Scientist: How does a small protein grip a surface crowded with phenylalanines and edged with charges? That is the problem at this site on a DUF2490 domain-containing protein from Ignavibacteriota.

Target: MKRTFLIISLSFSLFQINLLAQSRYDKSLYGGIFYLSDYIASEEFDTYKKNNDNLTQVDHLFRKAIDFYDGDISEALLALTFSFLPFNHIKVKFLFGSQFRIPLPSPPQKIFEKRLDNLPSKLFFDSPQSSFGDKDKLSHFFGNAFLRYNFGFFNLSKFMGIFVENVEEGLFIEGGYSFRDIIANHLGELFAESLKTNKDIQPSDILKIYNLLFIRIKL

Starting minibinder: EELDEEARFLLRAVLFFVFFFAAAAGGGDAARDRARDLARRYGFDDDDFDSLWSAASSSSSSSSISSSDLDELFRFAESVAEFIKKRMKRR

Modelled complex:
Amino acid sequence: MKRTFLIISLSFSLFQINLLAQSRYDKSLYGGIFYLSDYIASEEFDTYKKNNDNLTQVDHLFRKAIDFYDGDISEALLALTFSFLPFNHIKVKFLFGSQFRIPLPSPPQKIFEKRLDNLPSKLFFDSPQSSFGDKDKLSHFFGNAFLRYNFGFFNLSKFMGIFVENVEEGLFIEGGYSFRDIIANHLGELFAESLKTNKDIQPSDILKIYNLLFIRIKL
Amino acid sequence: EELDEEARFLLRAVLFFVFFFAAAAGGGDAARDRARDLARRYGFDDDDFDSLWSAASSSSSSSSISSSDLDELFRFAESVAEFIKKRMKRR
Repeated sequence: MKRTFLIISLSFSLFQINLLAQSRYDKSLYGGIFYLSDYIASEEFDTYKKNNDNLTQVDHLFRKAIDFYDGDISEALLALTFSFLPFNHIKVKFLFGSQFRIPLPSPPQKIFEKRLDNLPSKLFFDSPQSSFGDKDKLSHFFGNAFLRYNFGFFNLSKFMGIFVENVEEGLFIEGGYSFRDIIANHLGELFAESLKTNKDIQPSDILKIYNLLFIRIKL
Repeated sequence: EELDEEARFLLRAVLFFVFFFAAAAGGGDAARDRARDLARRYGFDDDDFDSLWSAASSSSSSSSISSSDLDELFRFAESVAEFIKKRMKRR
């Protein structure tokens, strides 16, 4: 009786441990968003930030995502895209004053706020000096990397141009589309193409090219 | 294998965006027919689709999207659907 009860109790405890490991962060999109968001909001990442520059922080988070998805680059890029969002909603305004908010994939509000505080913000020589800086550029970078990596035939920039020409007066989306956003998008595409031939390449290898685009060459 | 709720939501969101875009960019009857077939495949109600297409079409300028660009857009939508079904199904 005692030995049988002890064996059953141990088996039940091991089964519960396995269930908890699986259920805390499953390998779904939201599982990865919650994992990365919790990590970015953690004291461990606070300490990492103090000892490492911003591009090194981006590389570290990329490796965390890759490790979480057991080396699956496609899922890692998608989860990173949403985990770097500095917003948890989008405001859309229509003509005649109608407006509404679209929720974005996001962790609970307290984790979102701490994640937002801890997002790498000084990526480029011309990053704004505000605390926000260039936090929105990483979603552009990883989002375009995801699209190019998985759907290389699809030219997002072409379709965004067609969309703007055909609907610009009828729909207003909060947030701008700047020249610096276009550069971040193209760097993301370059990162994806580079990953296809070199799995060891890191975001910083590509993101540092930004500064080179502004080198003035004297003839 | 059955898609989980998150994968199903993402699939519907992507298709919604693609349908709105095709209509807003001046897609014609052929584009509408192709979009409707895709919408039915993924469980869009016909009345919801018609309302979406009509609203998006009324937002467009006079310019029309080319047939080759429409084909690229719908190939993208189908490829995203396959990615979601293959990589994001319930595990």

Colleague: It has to bury greasy rings while giving polar groups partners. The structures and binding effects here all come from computation, not measurement.

Scientist: The binder's E6 touches target Y30, and its E72 meets target F154, N155, K158 and F159. Does E6K with E72L improve predicted binding?

Colleague: No, it makes it far worse, with no reliable pose. Losing E72's salt bridge and hydrogen bond may matter, but so may reversing the charge at 6.

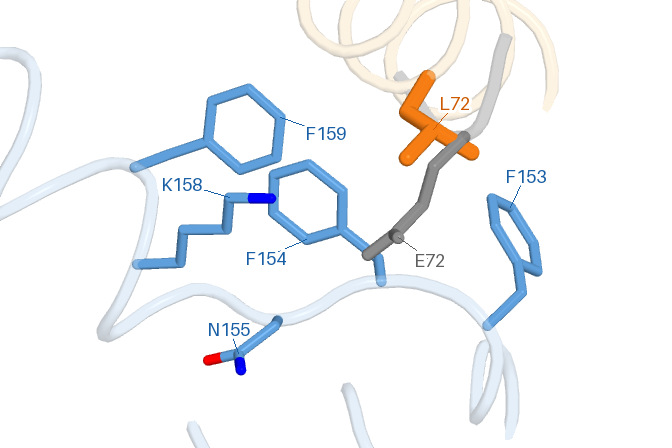
E72L near target F154, N155, K158 and F159, with the old side chain gray, the new orange and the target blue. Only one of the repeated predictions is pictured each time, with dashes for its possible hydrogen bonds; the text goes by what most predictions agree on, which may be fewer bonds.

Scientist: Binder D69 pairs with target K158 and touches F159. Hypothetically, would D69Q plus E6Q be worse or better?

Colleague: Far worse, the predictions say, again without a trustworthy pose. Both replacements remove a negative charge, and either could be responsible.

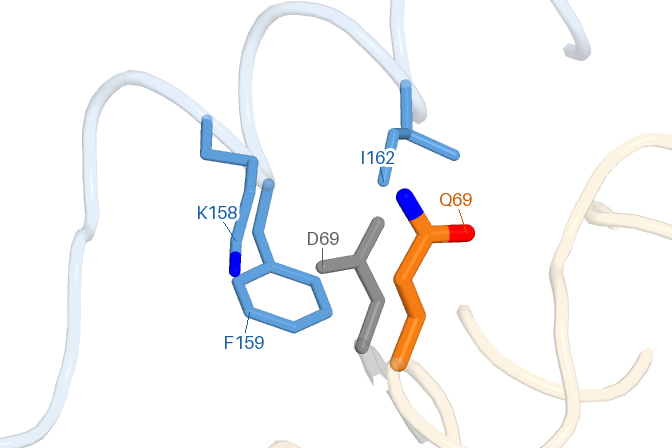
D69Q near target K158, F159 and I162.

Scientist: Binder R87 forms a salt bridge with target D72. With R87D, would the binder hold more firmly?

Colleague: Yes, more firmly in the model, making this the best design so far. D87 lies against target S28 and L29 and hydrogen-bonds to L29's backbone, while binder F17 gains target F159 and F163. That fit apparently outweighs repulsion from target E75.

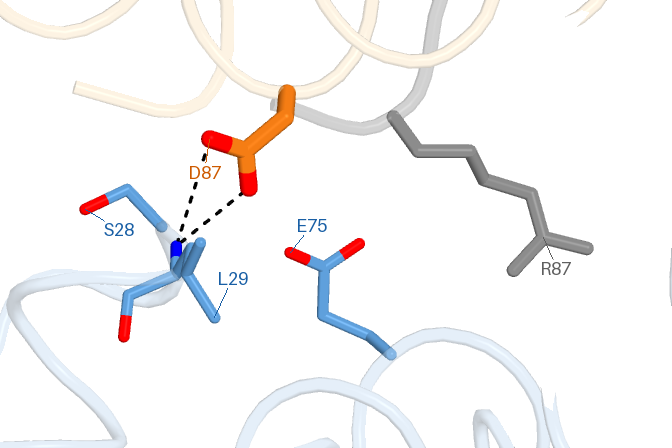
R87D near target S28, L29 and E75.

Scientist: Binder F21 rests on target F159, I162 and F163. Assume F21Y and E6A are introduced. Is binding predicted to drop?

Colleague: Yes, steeply. A6 touches target L29, Y30 and P105, but Y21 keeps only F159. A hydroxyl may suit this oily patch poorly, though neither replacement is isolated.

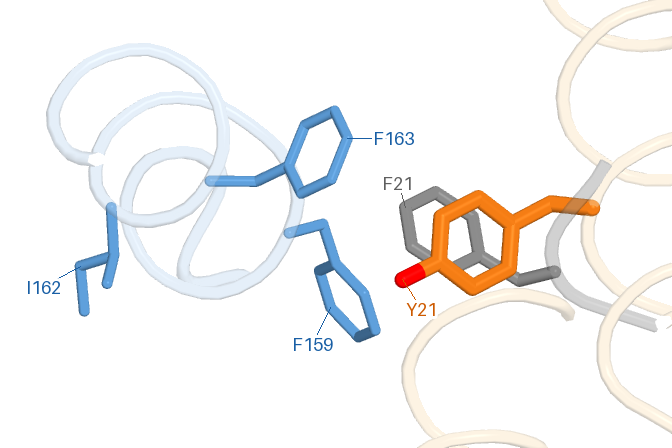
F21Y near target F159, I162 and F163.

Scientist: Binder S79 touches target F151, and binder D48 has no steady contact. Can you tell me whether binding gets worse or better with D48E and S79G?

Colleague: Better, the model suggests, and both carry forward. E48 stays free, G79 only grazes F151, and binder F83 gains target E75. Perhaps glycine lets the helix settle closer, but the credit can't be divided.

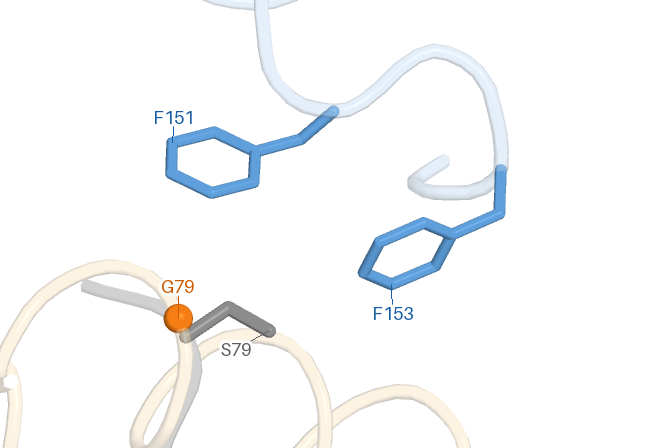
S79G near target F151 and F153.

Scientist: Binder D50 has no lasting partner on the target. Does D50E improve binding?

Colleague: No, it's predicted to be roughly neutral and isn't kept. E50 has the same charge and likewise no partner.

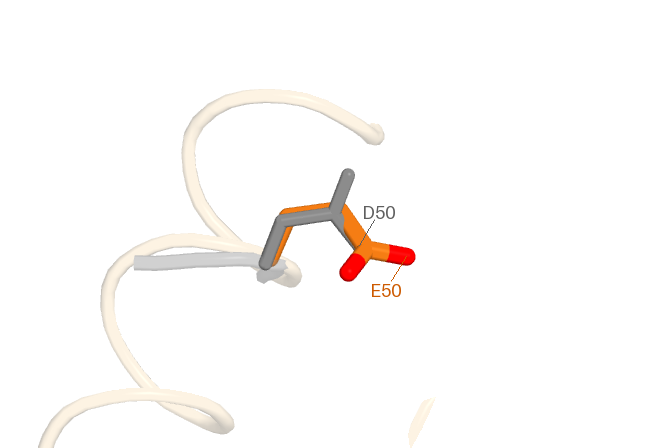
D50E, with no target residue close enough to draw.

Scientist: Binder L10 brushes target L29, Y30 and P105, and binder R75 leans on target F153. Would L10S with R75Y be worse or better?

Colleague: Far worse, as modelled. Y75 still touches F153, while S10 hydrogen-bonds to the backbone of target S13. Losing leucine's greasy bulk might hurt, but the contacts don't settle the cause.

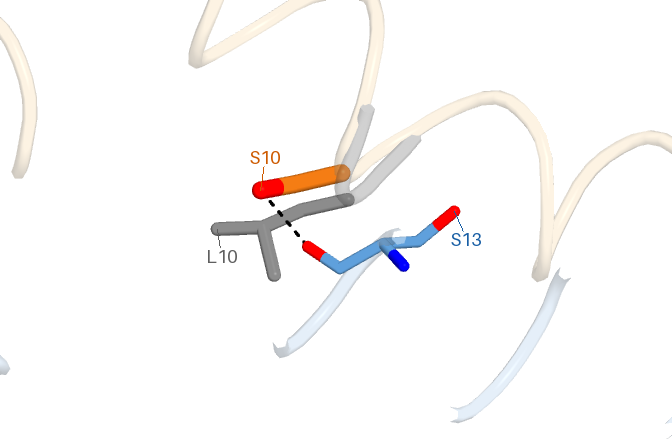
L10S near target S13.

Scientist: Binder F20 sits on target F163, N166 and V167. With F20L and L10P, would the grip be firmer?

Colleague: No, it's predicted to be much less firm. The binder shifts, with P10 on target Y30 and L20 on target F94. Proline may disrupt the first helix, or the missing ring may loosen it.

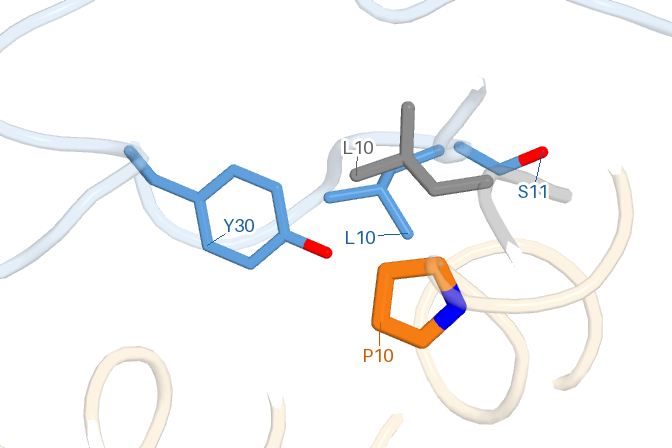
L10P near the target's L10, S11 and Y30.

Scientist: Binder F17 touches target F159 and M160, and binder F76 nestles among target L147, F151, F153 and F154. Assume F17S and F76W. Is binding predicted to drop?

Colleague: Yes, sharply, and no dependable pose emerges. One replacement removes a ring and the other enlarges a closely surrounded one, so either could spoil the fit.

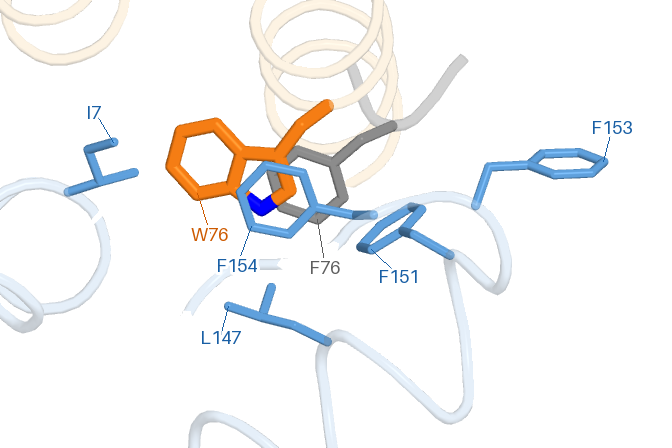
F76W near target L147, F151, F153 and F154.

Scientist: Binder L73 contacts target F154 and F159. Does binding get worse or better with L73W?

Colleague: Much worse, most likely. W73 keeps both partners, but binder F17 loses target F159 and M160. The bulky indole probably crowds out its neighbour.

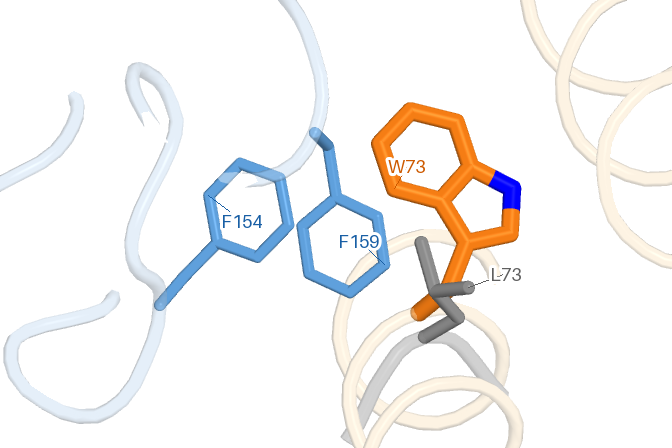
L73W near target F154 and F159.

Scientist: Binder E82 has no steady contact, and D87 holds target S28 and L29. Does E82G with D87R improve binding?

Colleague: No, it's predicted to be far worse. G82 gains no partner, R87 bridges to target D72, and the pose shifts, pulling binder F17 off target F159 and M160.

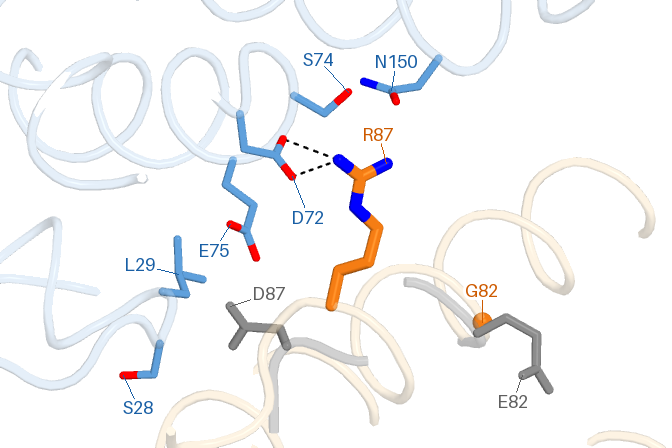
D87R and E82G near target S28, L29, D72, S74, E75 and N150.

Scientist: Would D87R alone, giving up the bond to target L29, be worse or better?

Colleague: Far worse in the prediction, so E82G isn't needed for the loss. R87 reaches target D72 and E75, and binder F17 again comes away. The long side chain seems to favor a different seating.

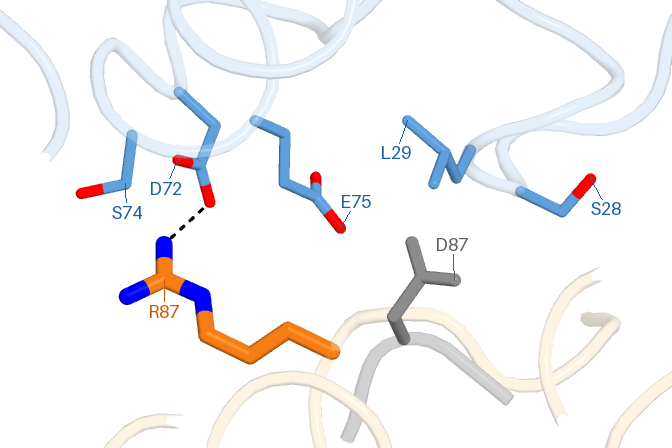
D87R near target S28, L29, D72, S74 and E75.

Scientist: Binder S63 hydrogen-bonds to target N166, and binder F83 touches target S74, E75, L78 and F146. With S63A and F83W, would the binder hold more firmly?

Colleague: Yes, by the computation, and this mutant becomes the best design so far. A63 rests on N166, W83 hydrogen-bonds to S74 while keeping the other partners, and binder F17 gains target L156. Indole, a ring with a hydrogen-bond donor, plausibly suits this partly polar spot, though A63 may contribute.

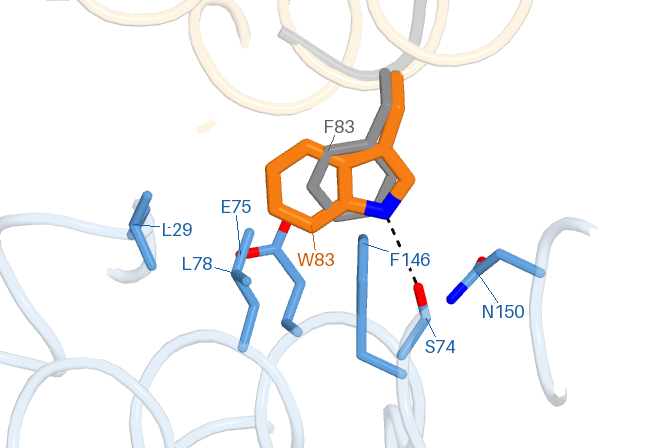
F83W near target S74, E75, L78 and F146.

Scientist: Binder S59 bonds backbone to backbone with target E168, and binder I65 touches target I162. Assume S59A and I65V. Is binding predicted to drop?

Colleague: No, it's predicted to stay level, and neither is kept. The backbone bond survives, and V65 loses I162, apparently a minor contact.

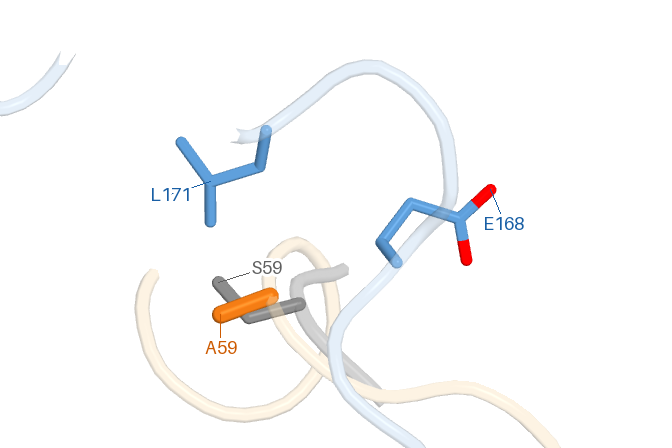
S59A near target E168 and L171.

Scientist: Does binding get worse or better if S59A accompanies D87R, replacing the aspartate beside target S28 and L29?

Colleague: Worse, most likely. A59 keeps its backbone bond and R87 pairs with target E75, but binder W83 loses target S74 and E75. Arginine may be competing for that space.

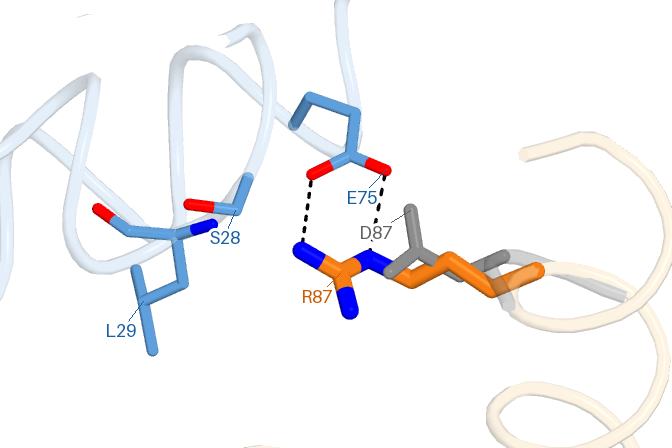
D87R near target S28, L29 and E75.

Scientist: Neither E5 nor F16 of the binder steadily touches the target. Does E5P with F16W improve binding?

Colleague: No, predicted binding is far worse. P5 stays free, W16 finds target V92, F94, F100 and I102, and binder F17 loses target L156, F159 and M160. The new patch may draw the helix away.

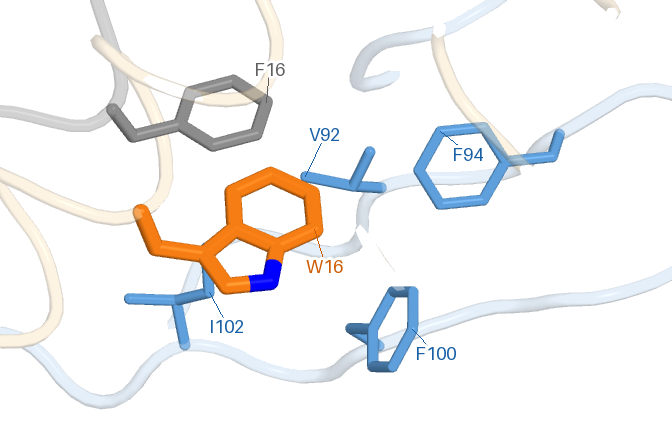
F16W near target V92, F94, F100 and I102.

Scientist: Would E5P be worse or better paired with S59A, at the backbone link to target E168?

Colleague: Neither, as predicted, so the best design so far stands. P5 still has no partner and the link holds. Proline seems tolerated this near the helix's start, which implicates F16W in the previous mutant.

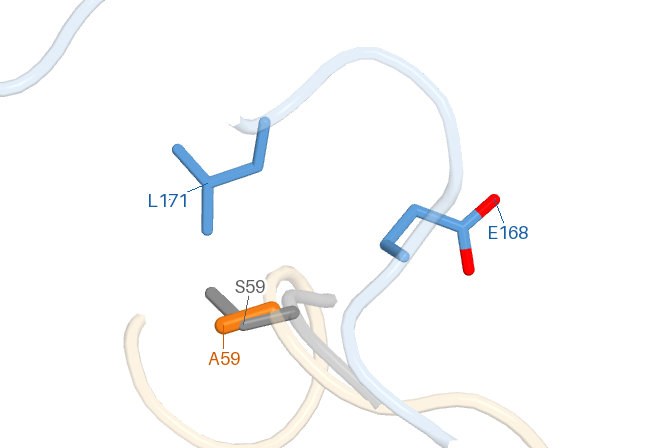
S59A near target E168 and L171.

Scientist: Binder D87 still bonds to target L29. With D87R alone, now alongside W83, would the hold be firmer?

Colleague: No, far less firm in the model. R87 pairs with target E75, but the pose shifts and binder F17 loses target F159 and M160. The salt bridge seemingly can't repay that.

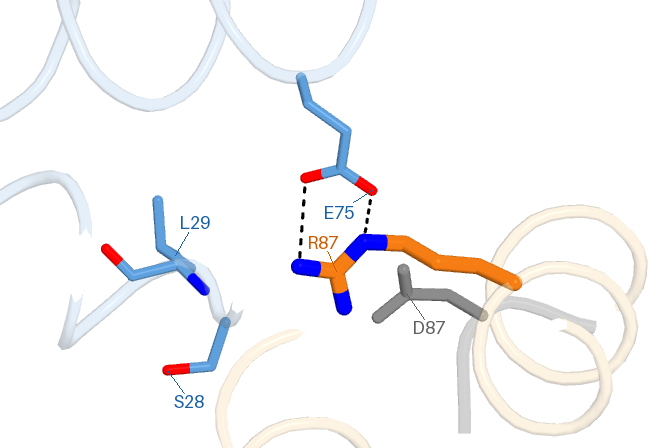
D87R near target S28, L29 and E75.

Scientist: Which design is best overall?

Colleague: The one carrying D48E, S63A, S79G, F83W and R87D. It is predicted to bind far better than the start, with a confidently modelled interface.

Final design: EELDEEARFLLRAVLFFVFFFAAAAGGGDAARDRARDLARRYGFDDDEFDSLWSAASSSSSSASISSSDLDELFRFAEGVAEWIKKDMKRR

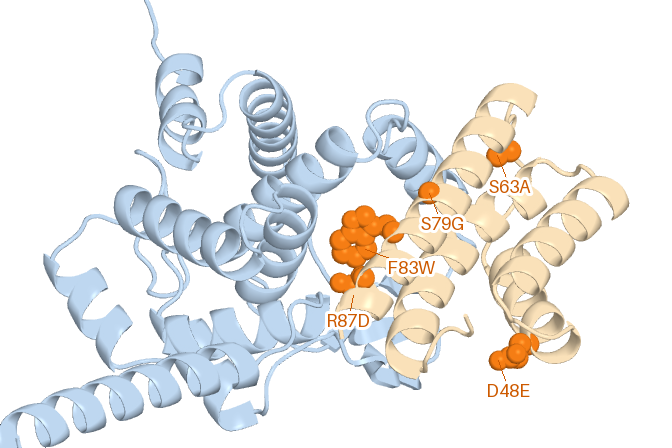
The final complex, with the target pale blue, the binder pale orange and the changed side chains as orange spheres.

Scientist: So what does this target want from a binder?

Colleague: The predictions favor a closely fitted hydrophobic core: binder F17, F20 and F21 on the target's stretch from L156 to V167, and binder L73 and F76 on the phenylalanines from F151 to F159. At the edges they favor acidic binder residues 69 and 72 beside target K158, tryptophan at 83 bonding to target S74, and aspartate at 87 against the backbone of target L29. Of these, only positions 73 and 87 are tested singly.

They disfavor arginine at 87 despite its salt bridges, tryptophan at 73 and probably at 16, and the mutants that put polar groups or proline into the first helix's greasy face. Above all, new contacts appear to be a poor trade when they pull binder F17 away from target F159.